The target is a dinitrogenase iron-molybdenum cofactor biosynthesis domain-containing protein from Actinomycetota: MIVCVPVLPDGTVDPRWGRADRLAVADVEDGRVRSWEEHQVDWSVRHDEGSAARHHARVARFLLDHHVHDVVAHHVGEGMVRQLGIMKVVLHLGAEGDARAAVVRALASDTAPPGRPALLEGPADSDSTGVGPATPPTA

The starting design is a helical minibinder of 76 residues: SEEEEEIEEELEKFRQEVLEELAQQENMTVEEIRRMHAAVKRKARERFPNASEEQIEDVEANLDVVFEDLLREAAQ

In silico complex, binder last:
């Protein structure tokens, strides 16, 4: 399974997704990292150089070109979540600590990471209501 | 400028509307995906005649990636 996770120079999860500078693309099978390739993308600079659409295209192009099936991140902006959903990318939120361990944990655990609205960047930038009483369960 | 920022916000709303519509579609054929892709790009240029070429190209670049992914899946 091809997984993407943003990483800091010390090997920990970068809490930022859209502004990350370095991404790891990993092949994870049977709870083990089979390969780990890091790519310098410099999104902390690039994301402010154009429109949100251009940056979302840049992110989406990266995921498509690297055949990413899963994204492991701390939080992801609301507009990007919708686009990842259309691309059928499985999103694992709340990742932190050592990046390799975080990827293995995310894929090994059930898929219920702490994906609360506070982990989405939307509350600060939009009229997000995700803080209200839990999302109504749909049958 | 203020006008450019307003156009950017309206283009972003347009992009989100397209994504919402795509999220509701199921099992589109390659032909349907290509037809919708062309229609959306045409609508972007018709609805925002005052947008700069760069502003339109940014939205189109995003939509191109989205529709490319849909085409890949439909071709499987």
């Amino acid at each position: 399974m091809i997984v993407c996770v943003p990483v800091l120079p010390d090997g920990t999860v970068d809490p930022r997704w859209g502004r990350a500078d370095r991404l790891a693309v990993a092949d994870v099978e049977d709870g083990r990292v089979r390969s780990w390739e890091e790519h310098q993308v410099d999104w902390s600079v690039r994301h402010d150089e154009g429109s949100a659409a251009r940056h979302h295209a840049r992110v989406a192009r990266f995921l498509l070109d690297h055949h990413v099936h899963d994204v492991v991140a701390h939080h992801v902006g609301e507009g990007m979540v919708r686009q990842l959903g259309i691309m059928k990318v499985v999103l694992h939120l709340g990742a932190e600590g050592d990046a390799r361990a975080a990827v293995v944990r995310a894929l090994a655990s059930d898929t219920a990471p702490p994906g609360r609205p506070a982990l989405l960047e939307g509350p600060a930038d939009s009229d997000s209501t995700g803080v209200g009483p839990a999302t109504p369960p749909t049958a | 400028s203020e006008e450019e920022e307003e156009i950017e916000e309206e283009l972003e709303k347009f992009r989100q509307e397209v994504l919402e519509e795509l999220a509701q579609q199921e099992n589109m054929t390659v032909e349907e995906i290509r037809r919708m892709h062309a229609a959306v790009k045409r609508k972007a240029r018709e609805r925002f005649p005052n947008a700069s070429e760069e502003q339109i190209e940014d939205v189109e670049a995003n939509l191109d990636v989205v529709f490319e992914d849909l085409l890949r899946e439909a071709a499987q």

The site is mostly helical and spans two stretches of the target. One runs from Ser51 to His67 and includes small alanines, Leu64 and the positively charged Arg54 and Arg61. The other runs from Gly79 to Lys88 and includes Arg82, Gln83 and the hydrophobic Ile86 and Met87. The binder meets them with its first and third helices.

All structures and binding effects here are inferred by computation, not observed. Each candidate is built on the baseline, the best design so far, and compared with it.

## Candidate 1: Glu8Tyr

Glu8Tyr, in the binder's first helix, is predicted to be strongly deleterious. The glutamate only grazes the target's Ser51, yet with tyrosine the binder can no longer be placed reliably. So slight a contact does not explain the loss.

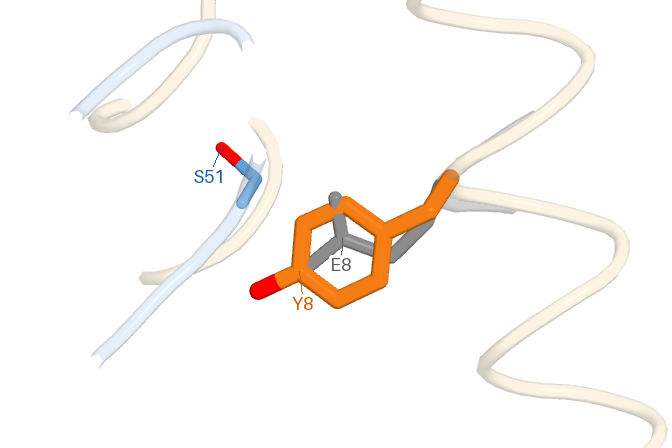
Glu8Tyr beside the target's Ser51, with the old side chain in gray, the new one in orange and the target in blue. These views use one predicted model apiece and draw its polar contacts as dashes; the text follows the consensus of the predictions, so the two can differ.

## Candidate 2: Arg72His

With Arg72His in the third helix, predicted affinity decreases sharply. Arginine lies against the target's Leu64 and hydrogen-bonds to its backbone, whereas histidine, probably too short to reach, keeps no consistent contact. The hydrogen bond from the binder's Arg15 to the target's Gln83 also disappears.

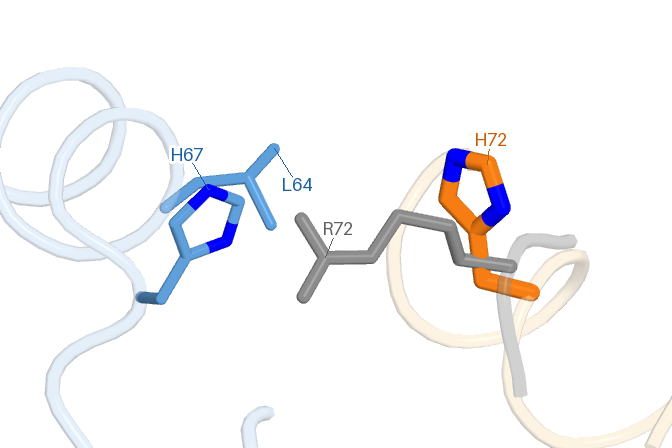
Arg72His with the target's Leu64 and His67.

## Candidate 3: Asp58Gln and Asn62Ser

These two third-helix substitutions together score far below the baseline. Asp58 rests against the target's Ser51 and Arg54, hydrogen-bonding to the first and forming a salt bridge with the second. Asn62 touches the target's Ala53 and hydrogen-bonds to its Gln83. Lengthening one side chain and shortening the other leaves no dependable pose, and either could be responsible.

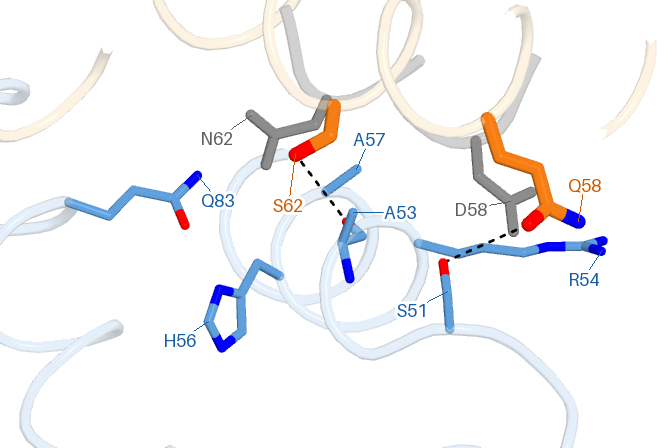
Asp58Gln and Asn62Ser among the target's Ser51, Ala53, Arg54, His56, Ala57 and Gln83.

## Candidate 4: Val65Phe

Val65Phe is expected to be a much weaker binder. Valine sits on the third helix against the target's Ala60 and Arg61, while the phenylalanine variant has no well-defined placement. An alanine lets a neighboring helix come close, so there may be little room for a ring.

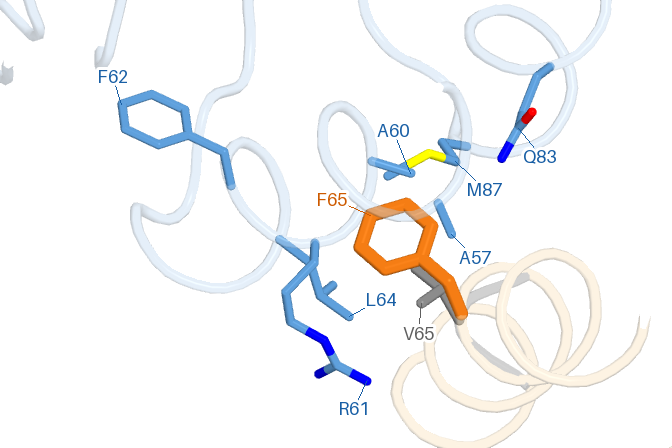
Val65Phe laid onto the earlier pose, near target residues including Ala57, Ala60, Arg61 and Leu64.

## Candidate 5: Asp58Ile

The predicted effect of Asp58Ile is strongly negative. Isoleucine can supply neither the hydrogen bond to the target's Ser51 nor the salt bridge to its Arg54, and the binding arrangement becomes uncertain. A branched hydrophobic side chain seems a poor match for this polar spot.

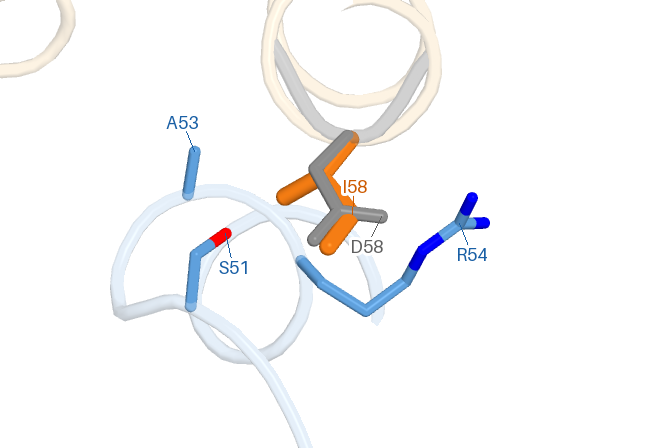
Asp58Ile laid onto the earlier pose, with the target's Ser51, Ala53 and Arg54.

## Candidate 6: Val65Tyr

Val65Tyr scores far below the baseline. As with phenylalanine, valine's fit against the target's Ala60 and Arg61 gives way to an unreliable pose. The added hydroxyl rescues nothing, which suggests that the shared bulk of the ring is the problem.

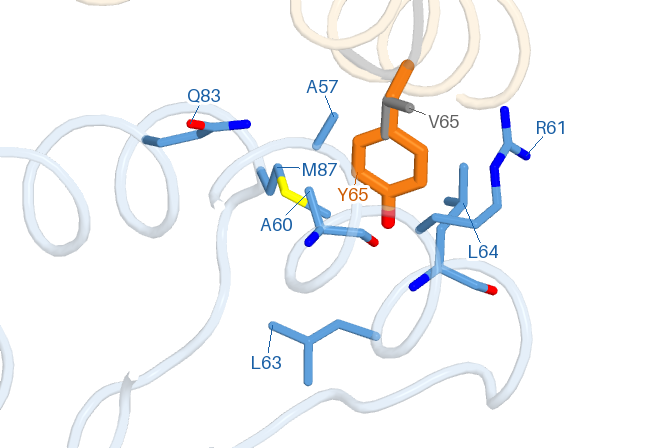
Val65Tyr laid onto the earlier pose, near target residues including Ala60, Arg61, Leu64 and Met87.

## Candidate 7: Glu12Leu

Predicted affinity falls steeply with Glu12Leu. This first-helix glutamate merely brushes the target's Ala52 and Ala53. Leucine might seem a natural partner for alanines, but no convincing complex emerges, and the contacts do not reveal why.

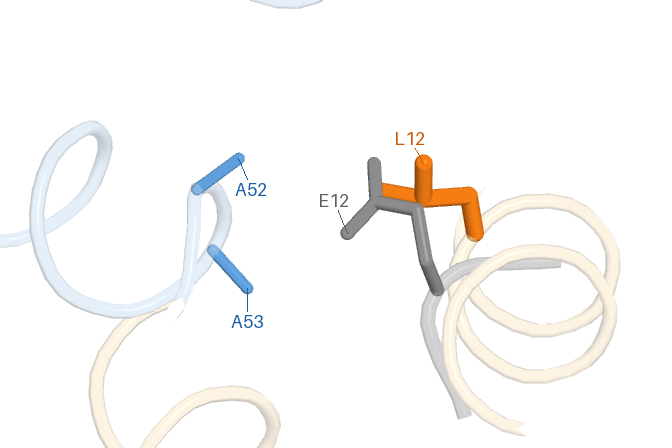
Glu12Leu beside the target's Ala52 and Ala53.

## Candidate 8: Arg15Asn and Glu73Asp

Arg15Asn in the first helix, combined with Glu73Asp in the third, is predicted to be neutral. Arg15 lies against the target's Ala53 and hydrogen-bonds to its His56 and Gln83, while asparagine holds no lasting contact. Asp73, however, forms a salt bridge with the target's Lys88, which glutamate only leaned on.

The binder's Asn62 also trades the target's Ala53 for contact with His56 and a hydrogen bond to the backbone of Ala57. Gains may offset losses here, and neither substitution is kept.

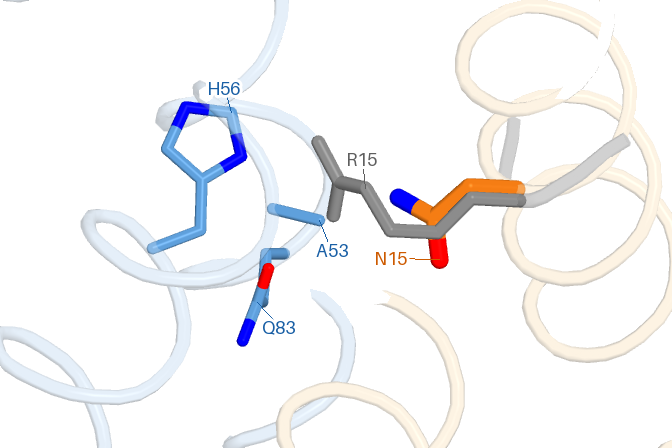
Arg15Asn with the target's Ala53, His56 and Gln83.

## Candidate 9: Glu57Gln

Glu57Gln, in the third helix, is predicted to be beneficial and becomes the new baseline. Both side chains only skim the target's Arg54, and the binder's Glu68 and Arg72 lose their packing against the target's Leu64. The substitution removes a negative charge while preserving size and polarity, but the contacts do not account for the gain.

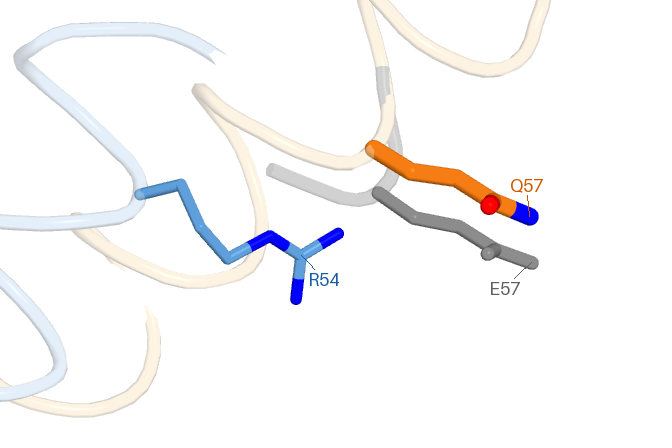
Glu57Gln beside the target's Arg54.

## Candidate 10: Gln57Leu

Gln57Leu is expected to bind far more weakly than the new baseline. The faint contact with the target's Arg54 fades, and the binder's Glu73 stops resting against the target's Lys88. Leucine is uncharged like glutamine, so charge removal alone is not enough. This peripheral position may need a polar side chain.

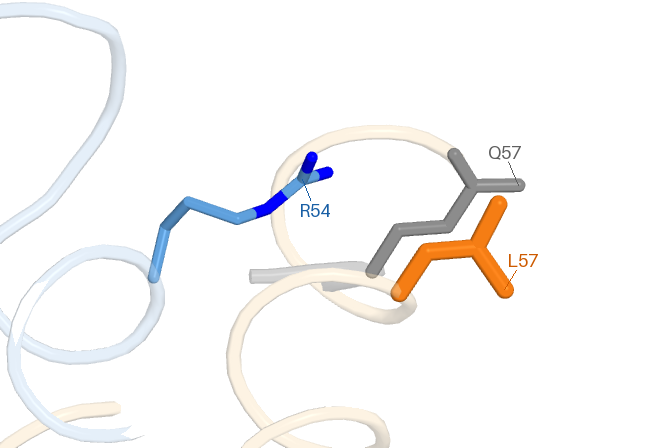
Gln57Leu beside the target's Arg54.

## Candidate 11: Arg15Ile and Val65Ala

Together, Arg15Ile and Val65Ala have a large negative predicted effect. Isoleucine cannot make arginine's hydrogen bonds to the target's His56 and Gln83. Alanine offers less surface than valine, which in this baseline lies against the target's Ala57 and Ala60. The pose becomes uncertain, and the blame cannot be divided between the substitutions.

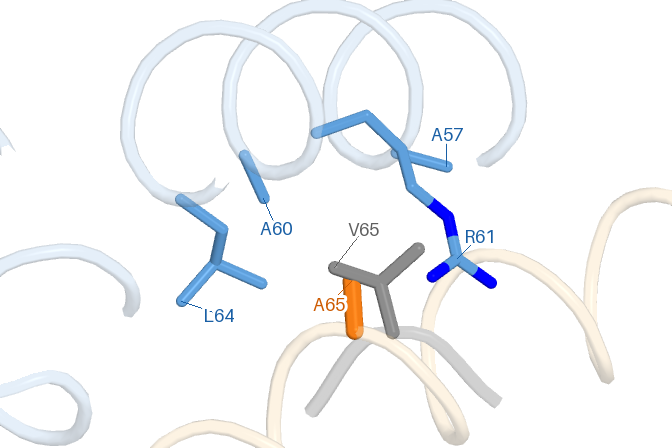
Val65Ala with the target's Ala57, Ala60, Arg61 and Leu64.

## Candidate 12: Glu68Tyr

Glu68Tyr lowers predicted affinity substantially. The third-helix glutamate forms a salt bridge with the target's Arg61, whereas tyrosine finds no stable partner. The binder's Asp69 also loses touch with the target's Met87. An acid appears to suit this arginine much better than an aromatic ring does.

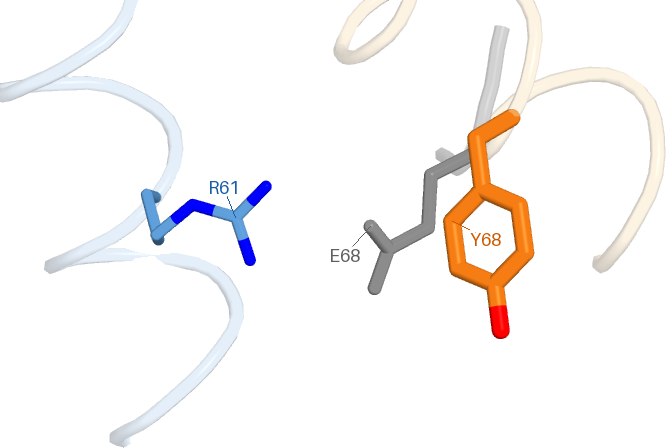
Glu68Tyr beside the target's Arg61.

## Candidate 13: Arg15Thr

Arg15Thr scores far below the baseline. Threonine is probably too short to reproduce arginine's contacts with the target's Ala53, His56 and Gln83, and no trustworthy pose results. Length cannot be the whole story, since asparagine was tolerated alongside Glu73Asp. That partner may have compensated, or the branching near the backbone that threonine shares with isoleucine may suit this helix poorly.

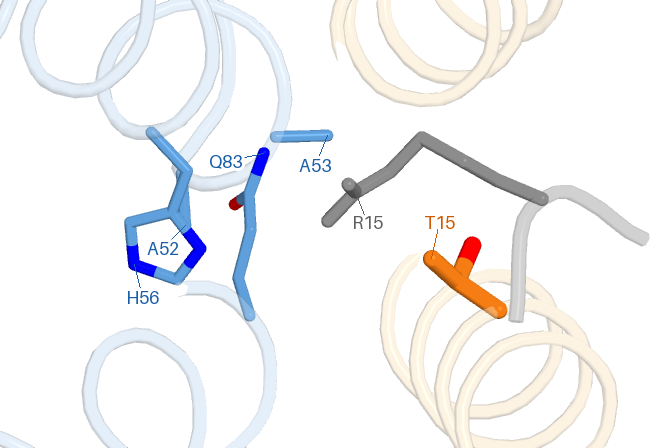
Arg15Thr with the target's Ala52, Ala53, His56 and Gln83.

## Candidate 14: Val65Phe

On the baseline carrying Gln57, Val65Phe is again predicted to be strongly deleterious. Valine's packing against the target's Ala57 and Ala60 is replaced by an ill-defined complex. The same result in a second background strengthens the inference that space here is tight.

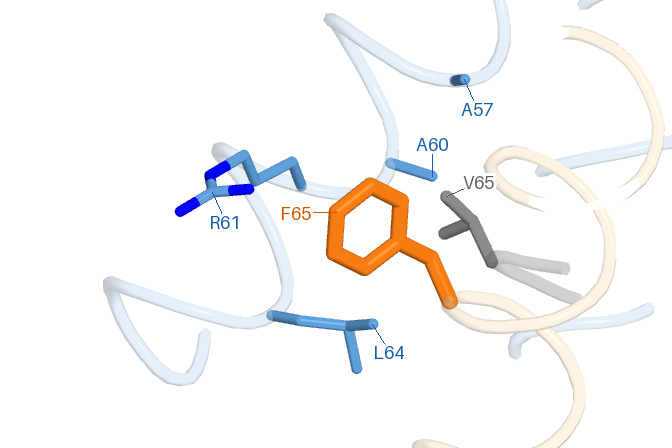
Val65Phe with the target's Ala57, Ala60, Arg61 and Leu64.

## Candidate 15: Glu12Lys

Glu12Lys brings a large decrease in predicted affinity. Glutamate hardly reaches the target's Ala53, yet with lysine the binder has no reliable placement. Both lysine and leucine remove a negative charge facing an arginine-rich site, which may matter, though no direct contact shows it.

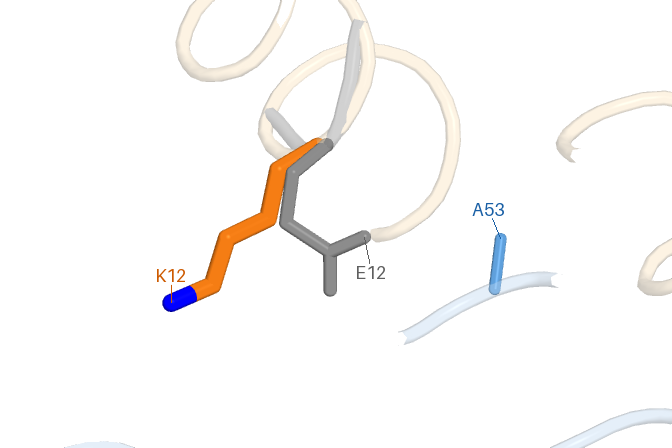
Glu12Lys laid onto the earlier pose, beside the target's Ala53.

## Candidate 16: Asp69Ser

Predicted affinity increases with Asp69Ser, which joins Gln57 in the baseline. Like aspartate, serine sits on the third helix against the target's Leu64 and Met87. A small neutral side chain is plausibly easier to bury against these hydrophobic residues than a charged one.

The rest of the interface adjusts too. The binder's Leu22 and Ala23 gain contact with the target's Ile86, and Asn62 with the target's Ala57. Meanwhile, Asp58 and Asn62 lose hydrogen bonds to the target backbone at Ser51 and Ala53, respectively.

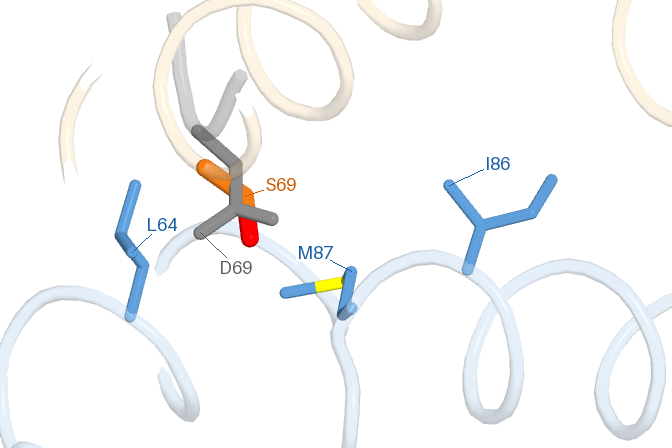
Asp69Ser with the target's Leu64, Ile86 and Met87.

## Candidate 17: Leu19Arg and Glu20Asp

This first-helix pair is expected to give a weaker binder. Arg19 keeps leucine's contacts with the target's Arg82 and Ile86 and adds Gln83, while the shorter Asp20 loses glutamate's light touch on Arg82. The binder's Ala23 and Leu70 come away from the target's Ile86, and Asn62 from its Ala57. A positive charge beside Arg82 may be unfavorable, but the two substitutions are not tested separately.

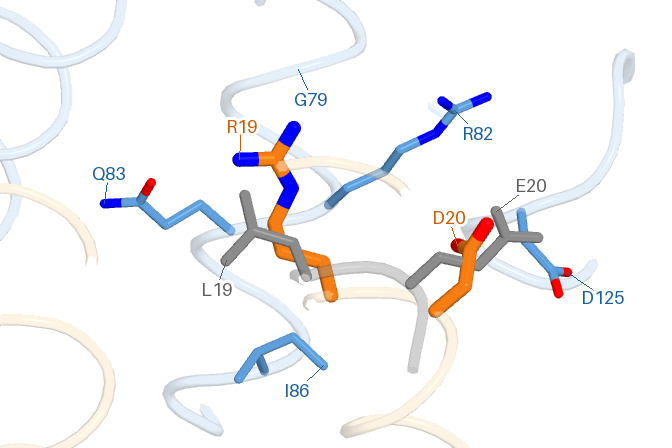
Leu19Arg and Glu20Asp with the target's Gly79, Arg82, Gln83, Ile86 and Asp125.

## Candidate 18: Leu19His and Glu73Gln

The predicted effect of Leu19His with Glu73Gln is positive, and both enter the baseline. Histidine keeps leucine's contacts with the target's Arg82 and Ile86 and adds Gln83, as arginine did, but it is more compact and usually uncharged. Glu73 scarcely meets the target's Lys88 in the preceding baseline. Gln73 lies against it and hydrogen-bonds to the backbone of the target's Ile86, something an amide can do as a donor.

These gains apparently outweigh the loss of the binder's Ala23 contact with Ile86 and its Asn62 contact with Ala57. Neither substitution can be credited alone.

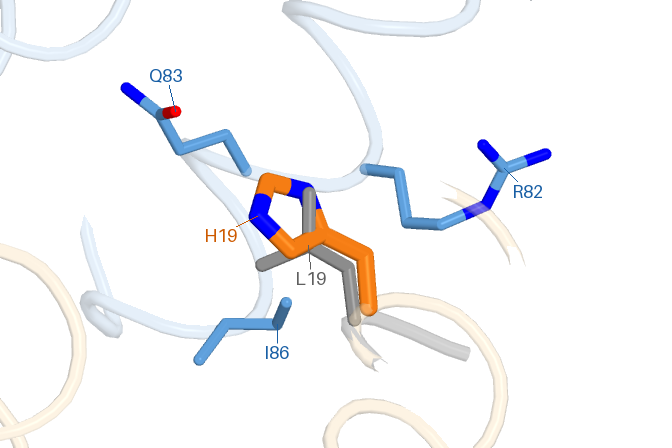
Leu19His with the target's Arg82, Gln83 and Ile86.

## Candidate 19: Ala23Gly and Asp58Asn

Ala23Gly with Asp58Asn leaves predicted affinity essentially unchanged, and the baseline stays as it is. At position 23 in the first helix, either residue only grazes the target's Ile86. Asn58 loses the salt bridge to the target's Arg54 but still rests against it and Ser51, keeping the hydrogen bond to the serine. Shape and hydrogen bonding may therefore matter more than charge at position 58.

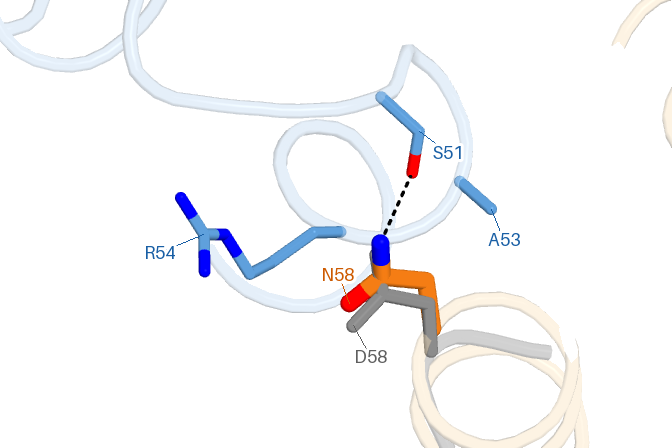
Asp58Asn with the target's Ser51, Ala53 and Arg54.

## What the predictions favor

The best design overall is candidate 18, which carries Leu19His, Glu57Gln, Asp69Ser and Glu73Gln. It is predicted to bind far more strongly than the starting design, with a confidently modelled interface.

Its sequence is: SEEEEEIEEELEKFRQEVHEELAQQENMTVEEIRRMHAAVKRKARERFPNASEEQIQDVEANLDVVFESLLRQAAQ

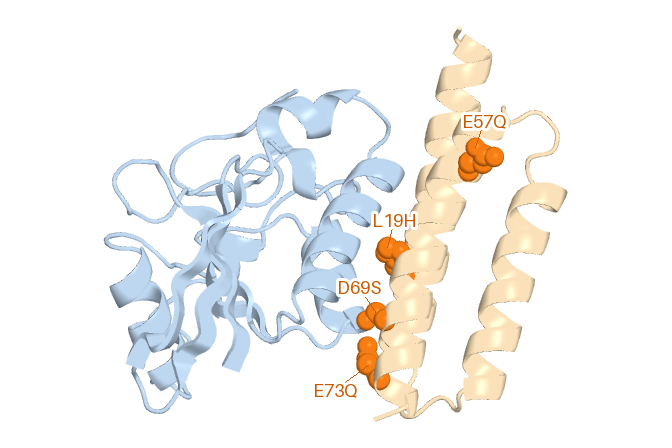
The final complex, with the target in pale blue, the binder in pale orange and the side chains that differ from the start as orange spheres.

The binder's third helix carries much of the interface. The predictions favor a short polar side chain, aspartate or possibly asparagine, at position 58 against the target's Ser51 and Arg54. They favor compact valine at 65 over the target's Ala60, and small, neutral serine at 69 against its Leu64 and Met87. Glutamate at 68 pairs with the target's Arg61. Arginine at 72 reaches the backbone of the target's Leu64, despite lying near the like-charged Arg61. Asn62 and Gln73 add hydrogen bonds to the target's Gln83 and Ile86 backbone, though neither position is tested alone.

On the first helix, Arg15 hydrogen-bonds to the target's His56, while Gln16 and Glu20 engage its Arg82. Histidine at 19, favored together with Gln73, spans the target's Arg82, Gln83 and Ile86. The binder's Leu22 and Leu70 cover Ile86 and Val66 lies against Gln83, although these three are never varied.

The predictions argue against aromatic rings at binder positions 65 and 68, histidine at 72, threonine at 15, and branched hydrophobic residues at 57 and 58. Even positions with little contact call for care, with glutamate preferred at 8 and 12 and glutamine at 57. Overall, the computed gains come from modest polar substitutions, each step removing an acid from the third helix while keeping those that form salt bridges with the target's arginines.